# A minibinder for an XRE-family regulator

The target was a DNA-binding transcriptional regulator with an XRE-family HTH domain, from Alphaproteobacteria.

Target sequence: MSLKAELGRAIRHHRERTGLTQLQLGEAIGRSLQAVGNIERGKSFPELETLEAIAHALDTPVREFFPREDPKSEDAMERILARVTALSPGEREWLDAVLAAILRRPEAQRRIS

Starting binder sequence: MSEREREIVKAVVRLFEMAKERYVSELRELGFEEEAEEVEREAELLIRLAPSLPSDEALNILDYVLSSWAEVLREARRRAAAS

Here is the predicted structure of the unmutated complex.
Amino acid sequence: MSLKAELGRAIRHHRERTGLTQLQLGEAIGRSLQAVGNIERGKSFPELETLEAIAHALDTPVREFFPREDPKSEDAMERILARVTALSPGEREWLDAVLAAILRRPEAQRRIS
Amino acid sequence: MSEREREIVKAVVRLFEMAKERYVSELRELGFEEEAEEVEREAELLIRLAPSLPSDEALNILDYVLSSWAEVLREARRRAAAS
Repeated sequence: MSLKAELGRAIRHHRERTGLTQLQLGEAIGRSLQAVGNIERGKSFPELETLEAIAHALDTPVREFFPREDPKSEDAMERILARVTALSPGEREWLDAVLAAILRRPEAQRRIS
Repeated sequence: MSEREREIVKAVVRLFEMAKERYVSELRELGFEEEAEEVEREAELLIRLAPSLPSDEALNILDYVLSSWAEVLREARRRAAAS
């Protein structure tokens, strides 16, 4: 499923939870019923400003429209690496180091050696 | 925001930029211009969004988005092979 389809589904879910119709959401964000419908059906990807307006109208932080992939979160580094495997060996090494630091997130390193 | 969190967010932004360039390049090479432009638009939003997020949430969104872009490219490759 494409990113815009997943985003649209999440927006629809949160709109339905708030009880707003597509028309009411459109009025709240200054967009047509058709524009809201297209976003929710995954036919168009919103600009950031539109996404922020939707988030405000639904009282939902923008991050909530991007559902977490929950199982095997410890494998996130390997999933990211698999998706960018066209990187050069140096870029892969850099990415491995960055992701390892992020995922382990050590407390302040007093010294390296 | 702490210095470390700021560094992590910068890394997430750079990863979005790197991944975008590689997926866009491959999609265009295969002749899928509309899909390449879509990835560019999505990346533009995500690069602007990531600095406003906690670093673990920015990383989670990166993982989710890369999976989505990988599916787009896999489908494009399949369609190119079937032509």

Every binding outcome was computed from the interface of a predicted structure, and neither structures nor outcomes were measured.

## 1. Position 57

Mutation of E to D at position 57, in the binder's third helix, improved predicted binding over the starting design. Both acids formed a salt bridge with target R63, so the contacts did not explain the gain, though the shorter side chain may have fitted that pairing better. This mutant became the running best.

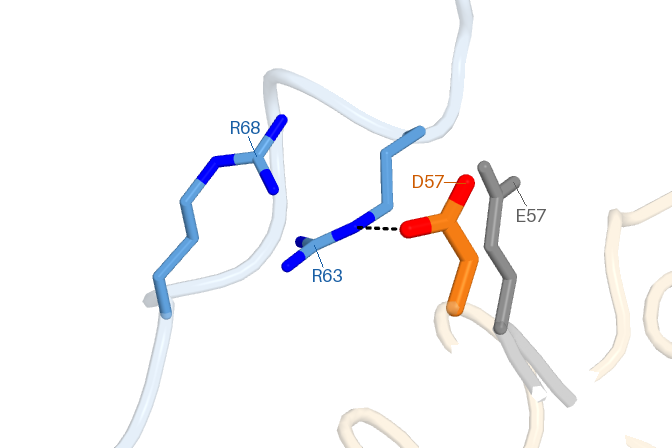
E to D at position 57 near target R63 and R68, with the old side chain gray, the new one orange and target residues blue. Here and below, any dashes link polar atoms that lie close in one sampled model; some don't hold up in repeat predictions, and the text doesn't count them.

## 2. Positions 41, 45 and 71

R to Y at position 41, L to Q at position 45 and E to K at position 71 made a better predicted binder. In helix 2, Y41 rested against target F45, which arginine had only grazed. Q45 traded packing against target L48 and L51 for a hydrogen bond to the L48 backbone, while K71 in helix 3 hardly reached the target. Aromatic packing and the new bond could both have helped. All three mutations were carried forward.

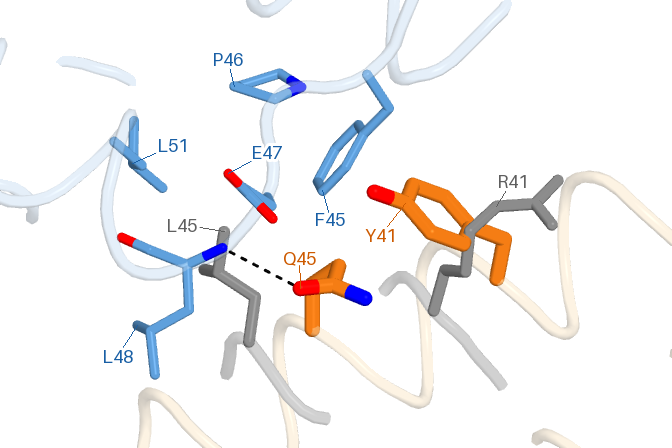
L to Q at position 45 and R to Y at position 41, with target F45, E47 and L48.

## 3. Positions 4, 49 and 55

With R to Y at position 4, L to H at position 49 and S to E at position 55, predicted binding was greatly reduced. Y4 in helix 1 lacked arginine's hydrogen bonds to the target backbone at A101 and I102. A hydrogen bond from H49 to target E52 and a salt bridge from E55 to target R105 apparently did not compensate. The running best stood.

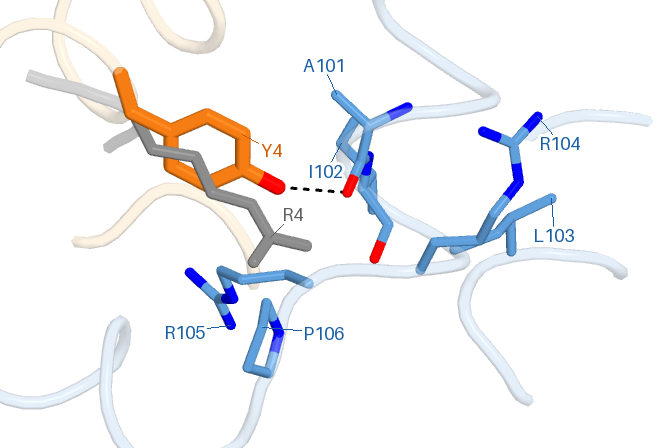
R to Y at position 4, with target A101, I102, R104 and R105.

## 4. Positions 45, 57 and 69

Q to L at position 45, D to A at position 57 and W to H at position 69 were together expected to reduce affinity sharply. The binder shifted and lost both the hydrogen bond to target L48 and the salt bridge to target R63, neither of which a hydrocarbon side chain can supply. Position 69 remained marginal to the interface. None of the mutations was kept.

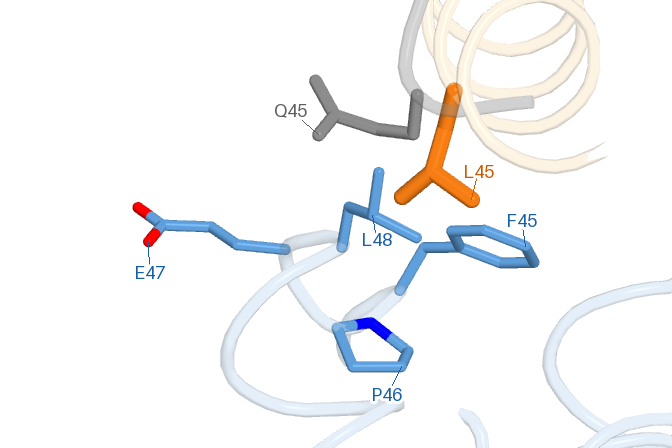
Q to L at position 45, beside target F45 through L48.

## 5. Positions 45, 63 and 70

The mutant with Q to W at position 45, D to E at position 63 and A to W at position 70 was a far poorer predicted binder and was dropped. W45 reached target L7, L51 and F66, but bonded to the backbone of P46 instead of L48. In helix 3, E63 lost aspartate's salt bridges with target R68 and R79. Broader packing seemed no substitute for these polar pairings.

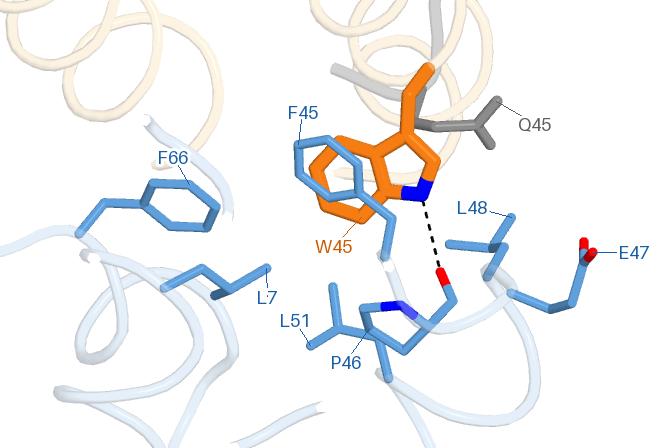
Q to W at position 45, among target L7, F45, P46, L51 and F66.

## 6. Positions 14, 53 and 57

R to A at position 14, L to F at loop position 53 and D to N at position 57 greatly reduced predicted binding. No reliable binding arrangement emerged, leaving the cause uncertain. In the running best, which was retained, R14 lay against target W94 and D57 offered target R63 a negative charge that asparagine lacks.

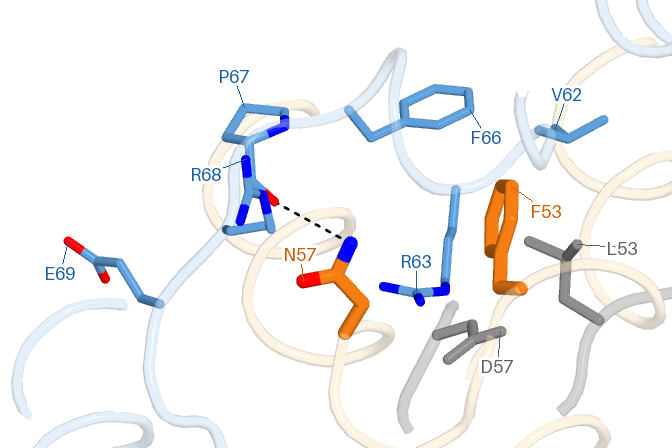
D to N at position 57 and L to F at position 53, with target V62, R63 and F66.

## 7. Positions 41, 53 and 65

Y to I at position 41, L to I at position 53 and V to L at position 65 gave a much poorer predicted binder, which was discarded. I41 lost target F45, L65 kept target L3 but lost F66, and I53 made no lasting contact. All the replacements were hydrophobic, suggesting that shape mattered as well.

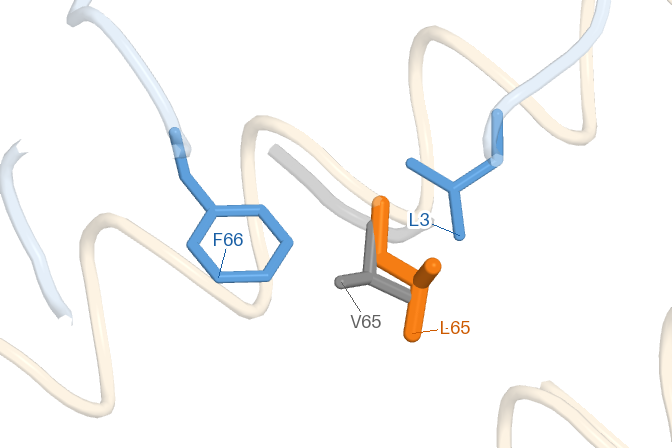
V to L at position 65, with target L3 and F66.

## 8. Positions 42, 56 and 64

After E to D at position 42, D to T at position 56 and Y to F at position 64, predicted binding was severely reduced, and the running best stayed. The mutant could not be placed reliably. Previously, E42 had met target L3 and F45, Y64 had hydrogen-bonded to target E6, and D56 had no regular partner. Shortening E42 or removing the tyrosine hydroxyl may have contributed.

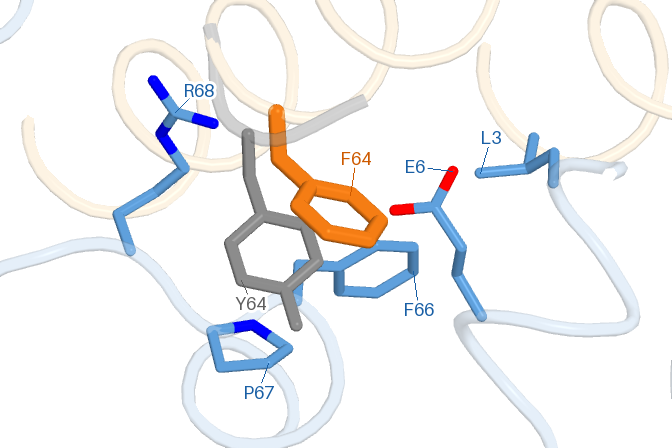
Y to F at position 64, with target L3, E6, F66 and P67.

## 9. Positions 5, 61 and 64

Combining E to W at position 5, I to Y at position 61 and Y to Q at position 64 was expected to reduce affinity greatly. The new contacts were too uncertain to read. I61 and Y64 had both covered target F66, so enlarging one and removing the other's ring may have spoiled the fit of helix 3. The mutant was set aside.

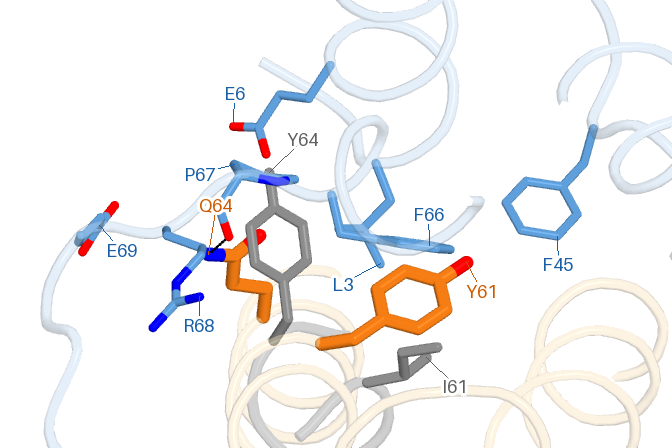
Y to Q at position 64 and I to Y at position 61, with target L3, E6 and F66.

## 10. Positions 18, 41 and 57

M to L at position 18, Y to R at position 41 and D to E at position 57 reduced predicted binding. Position 18 switched from target E91 to L87, R41 let go of target F45, and E57 kept the bridge to target R63. The latter two mutations reversed earlier accepted changes, so L18 could not be judged alone. Nothing was carried forward.

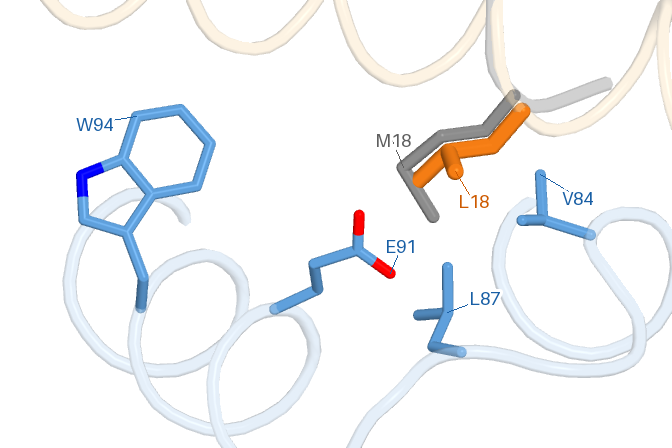
M to L at position 18, with target V84, L87, E91 and W94.

## 11. Position 45

On its own, Q to F at position 45 produced a far poorer predicted binder. The ring contacted target F45, E47, L48 and L51 but could not hydrogen-bond to the L48 backbone, and some helix 1 contacts also disappeared. Together with the leucine and tryptophan mutants, this suggested that glutamine's backbone bond outweighed extra hydrophobic contact. Q45 was retained.

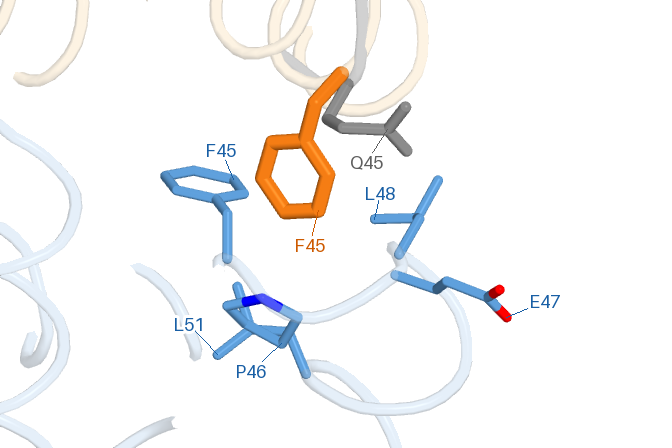
Q to F at position 45 near target F45, E47, L48 and L51, with the old binder laid onto the new pose.

## 12. Positions 42, 65 and 66

With E to K at position 42, V to I at position 65 and L to R at position 66, predicted binding was sharply reduced. The modelled complex was unreliable, but positive charges plausibly fitted badly where E42 had met target L3 and F45 and where L66 had met target I80. The running best was unaltered.

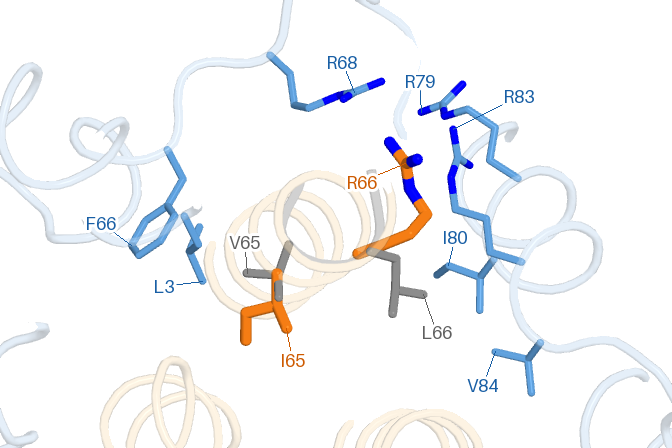
L to R at position 66 and V to I at position 65 near target L3, F66 and I80, with the mutant laid onto the earlier pose.

## 13. Positions 15, 61 and 71

L to P at position 15, I to V at position 61 and K to M at position 71 yielded a much poorer predicted binder, with no dependable placement. L15 had nestled against target I80, W94 and L95. Proline may have disrupted both that packing and helix 1, while the smaller V61 may have fallen short of target F66. The mutations were dropped.

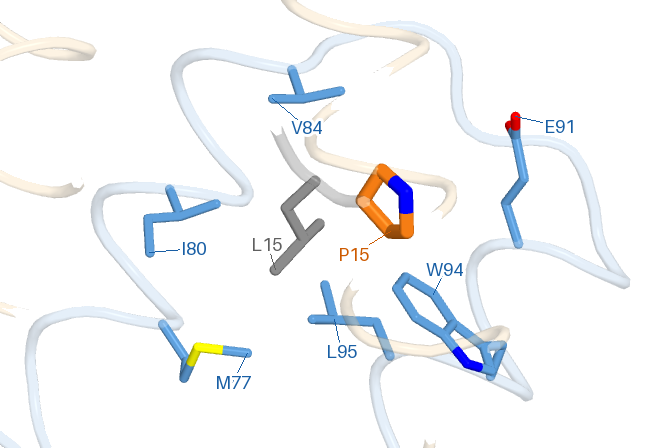
L to P at position 15 near target I80, W94 and L95, with the mutant laid onto the earlier pose.

## 14. Positions 38, 46 and 65

E to G at position 38, L to K at position 46 and V to Q at position 65 were expected to reduce affinity severely and were not kept. How the mutant would sit was unclear. Glycine removed the acid that had paired with target K4, and polar side chains replaced hydrophobic ones facing target F45, L3 and F66. Any of these could have been costly.

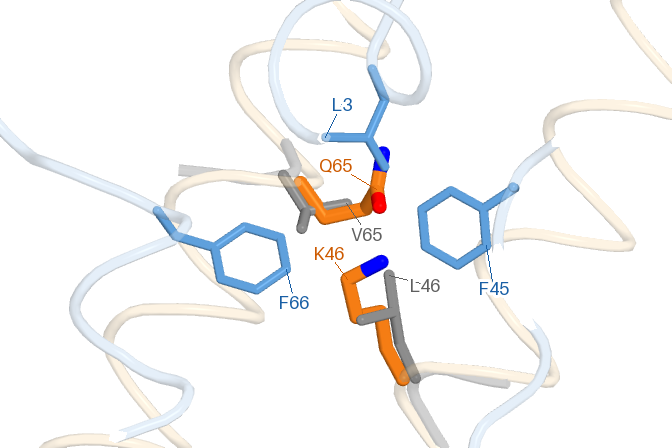
L to K at position 46 and V to Q at position 65 near target L3, F45 and F66, with the mutant laid onto the earlier pose.

## 15. Position 10

K to E at position 10 left predicted binding essentially unchanged. Neither side chain engaged the target, which probably explained why helix 1 tolerated the charge reversal. The hydrogen bond from binder Y23 to the backbone of target R83 vanished at little apparent cost. The running best kept K10.

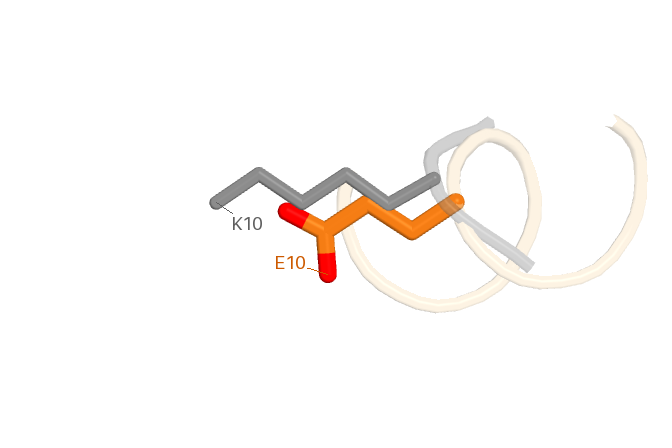
K to E at position 10, with no target residue close enough to draw.

## 16. Positions 22, 38 and 68

R to K at position 22, E to D at position 38 and S to I at position 68 were together expected to enhance affinity. I68 exchanged serine's hydrogen bonds to target L3 and E6 for packing along M1, S2 and L3. D38 kept the salt bridge to target K4 and also lay against it, while binder E42 gained a bond to its backbone. K22 leaned on target R83, giving up arginine's polar links to T85, A86 and E91. A closer fit at the target's N terminus may have outweighed the losses, and this mutant became the running best.

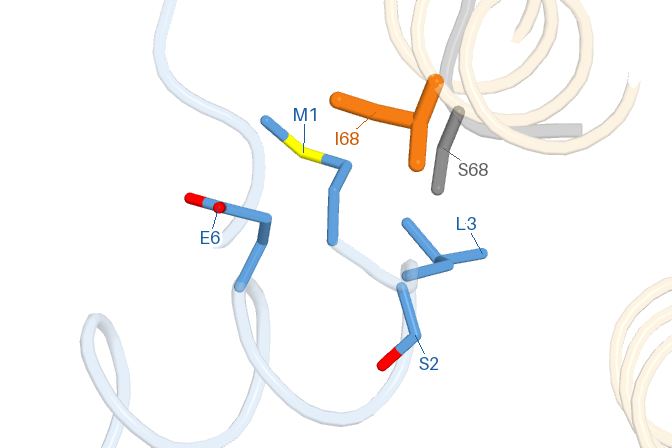
S to I at position 68, with target M1, S2, L3 and E6.

## 17. Positions 7, 14 and 71

After E to I at position 7, R to N at position 14 and K to M at position 71, predicted binding was about the same. I7 only brushed target A101, N14 lost target W94, and M71 met target M1 as lysine had. These effects were presumably small or offsetting, and the running best was retained.

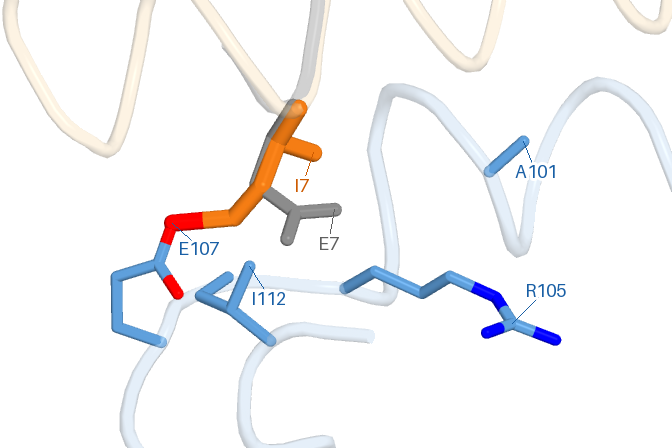
E to I at position 7 near target A101 and R105, with the old binder laid onto the new pose.

## The final design and the target's preferences

Mutant 16 was the best design overall, a far better predicted binder than the start, with a confidently modelled interface. It carried K22, D38, Y41, Q45, D57, I68 and K71.

Final binder sequence: MSEREREIVKAVVRLFEMAKEKYVSELRELGFEEEAEDVEYEAEQLIRLAPSLPSDDALNILDYVLSIWAKVLREARRRAAAS

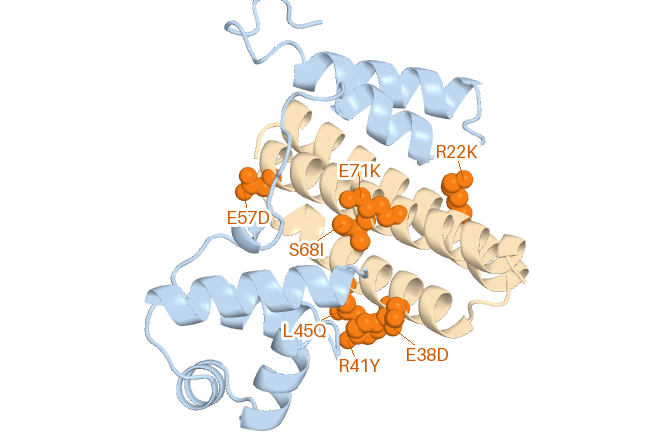
The final complex, with the target pale blue, the binder pale orange and side chains that differ from the start as orange spheres.

The predictions favored hydrophobic contact from all three binder helices: L15 and M18 along the target's L87 to L95 stretch, Y41 and L46 against target F45, I61, Y64 and V65 against target F66, L66 against target I80, and I68 along the target's N terminus. Most of this support came from combined mutations, so individual contributions remained uncertain.

The clearest preferences were polar: glutamine at position 45, bonded to the backbone of target L48, and aspartate at position 57, paired with target R63. Aspartates at positions 38 and 63 also matched target K4 and R79. The predictions disfavored hydrophobic replacements for Q45, as well as combinations that neutralized D57, put proline in helix 1, or introduced charged or polar side chains at positions 46, 65 and 66.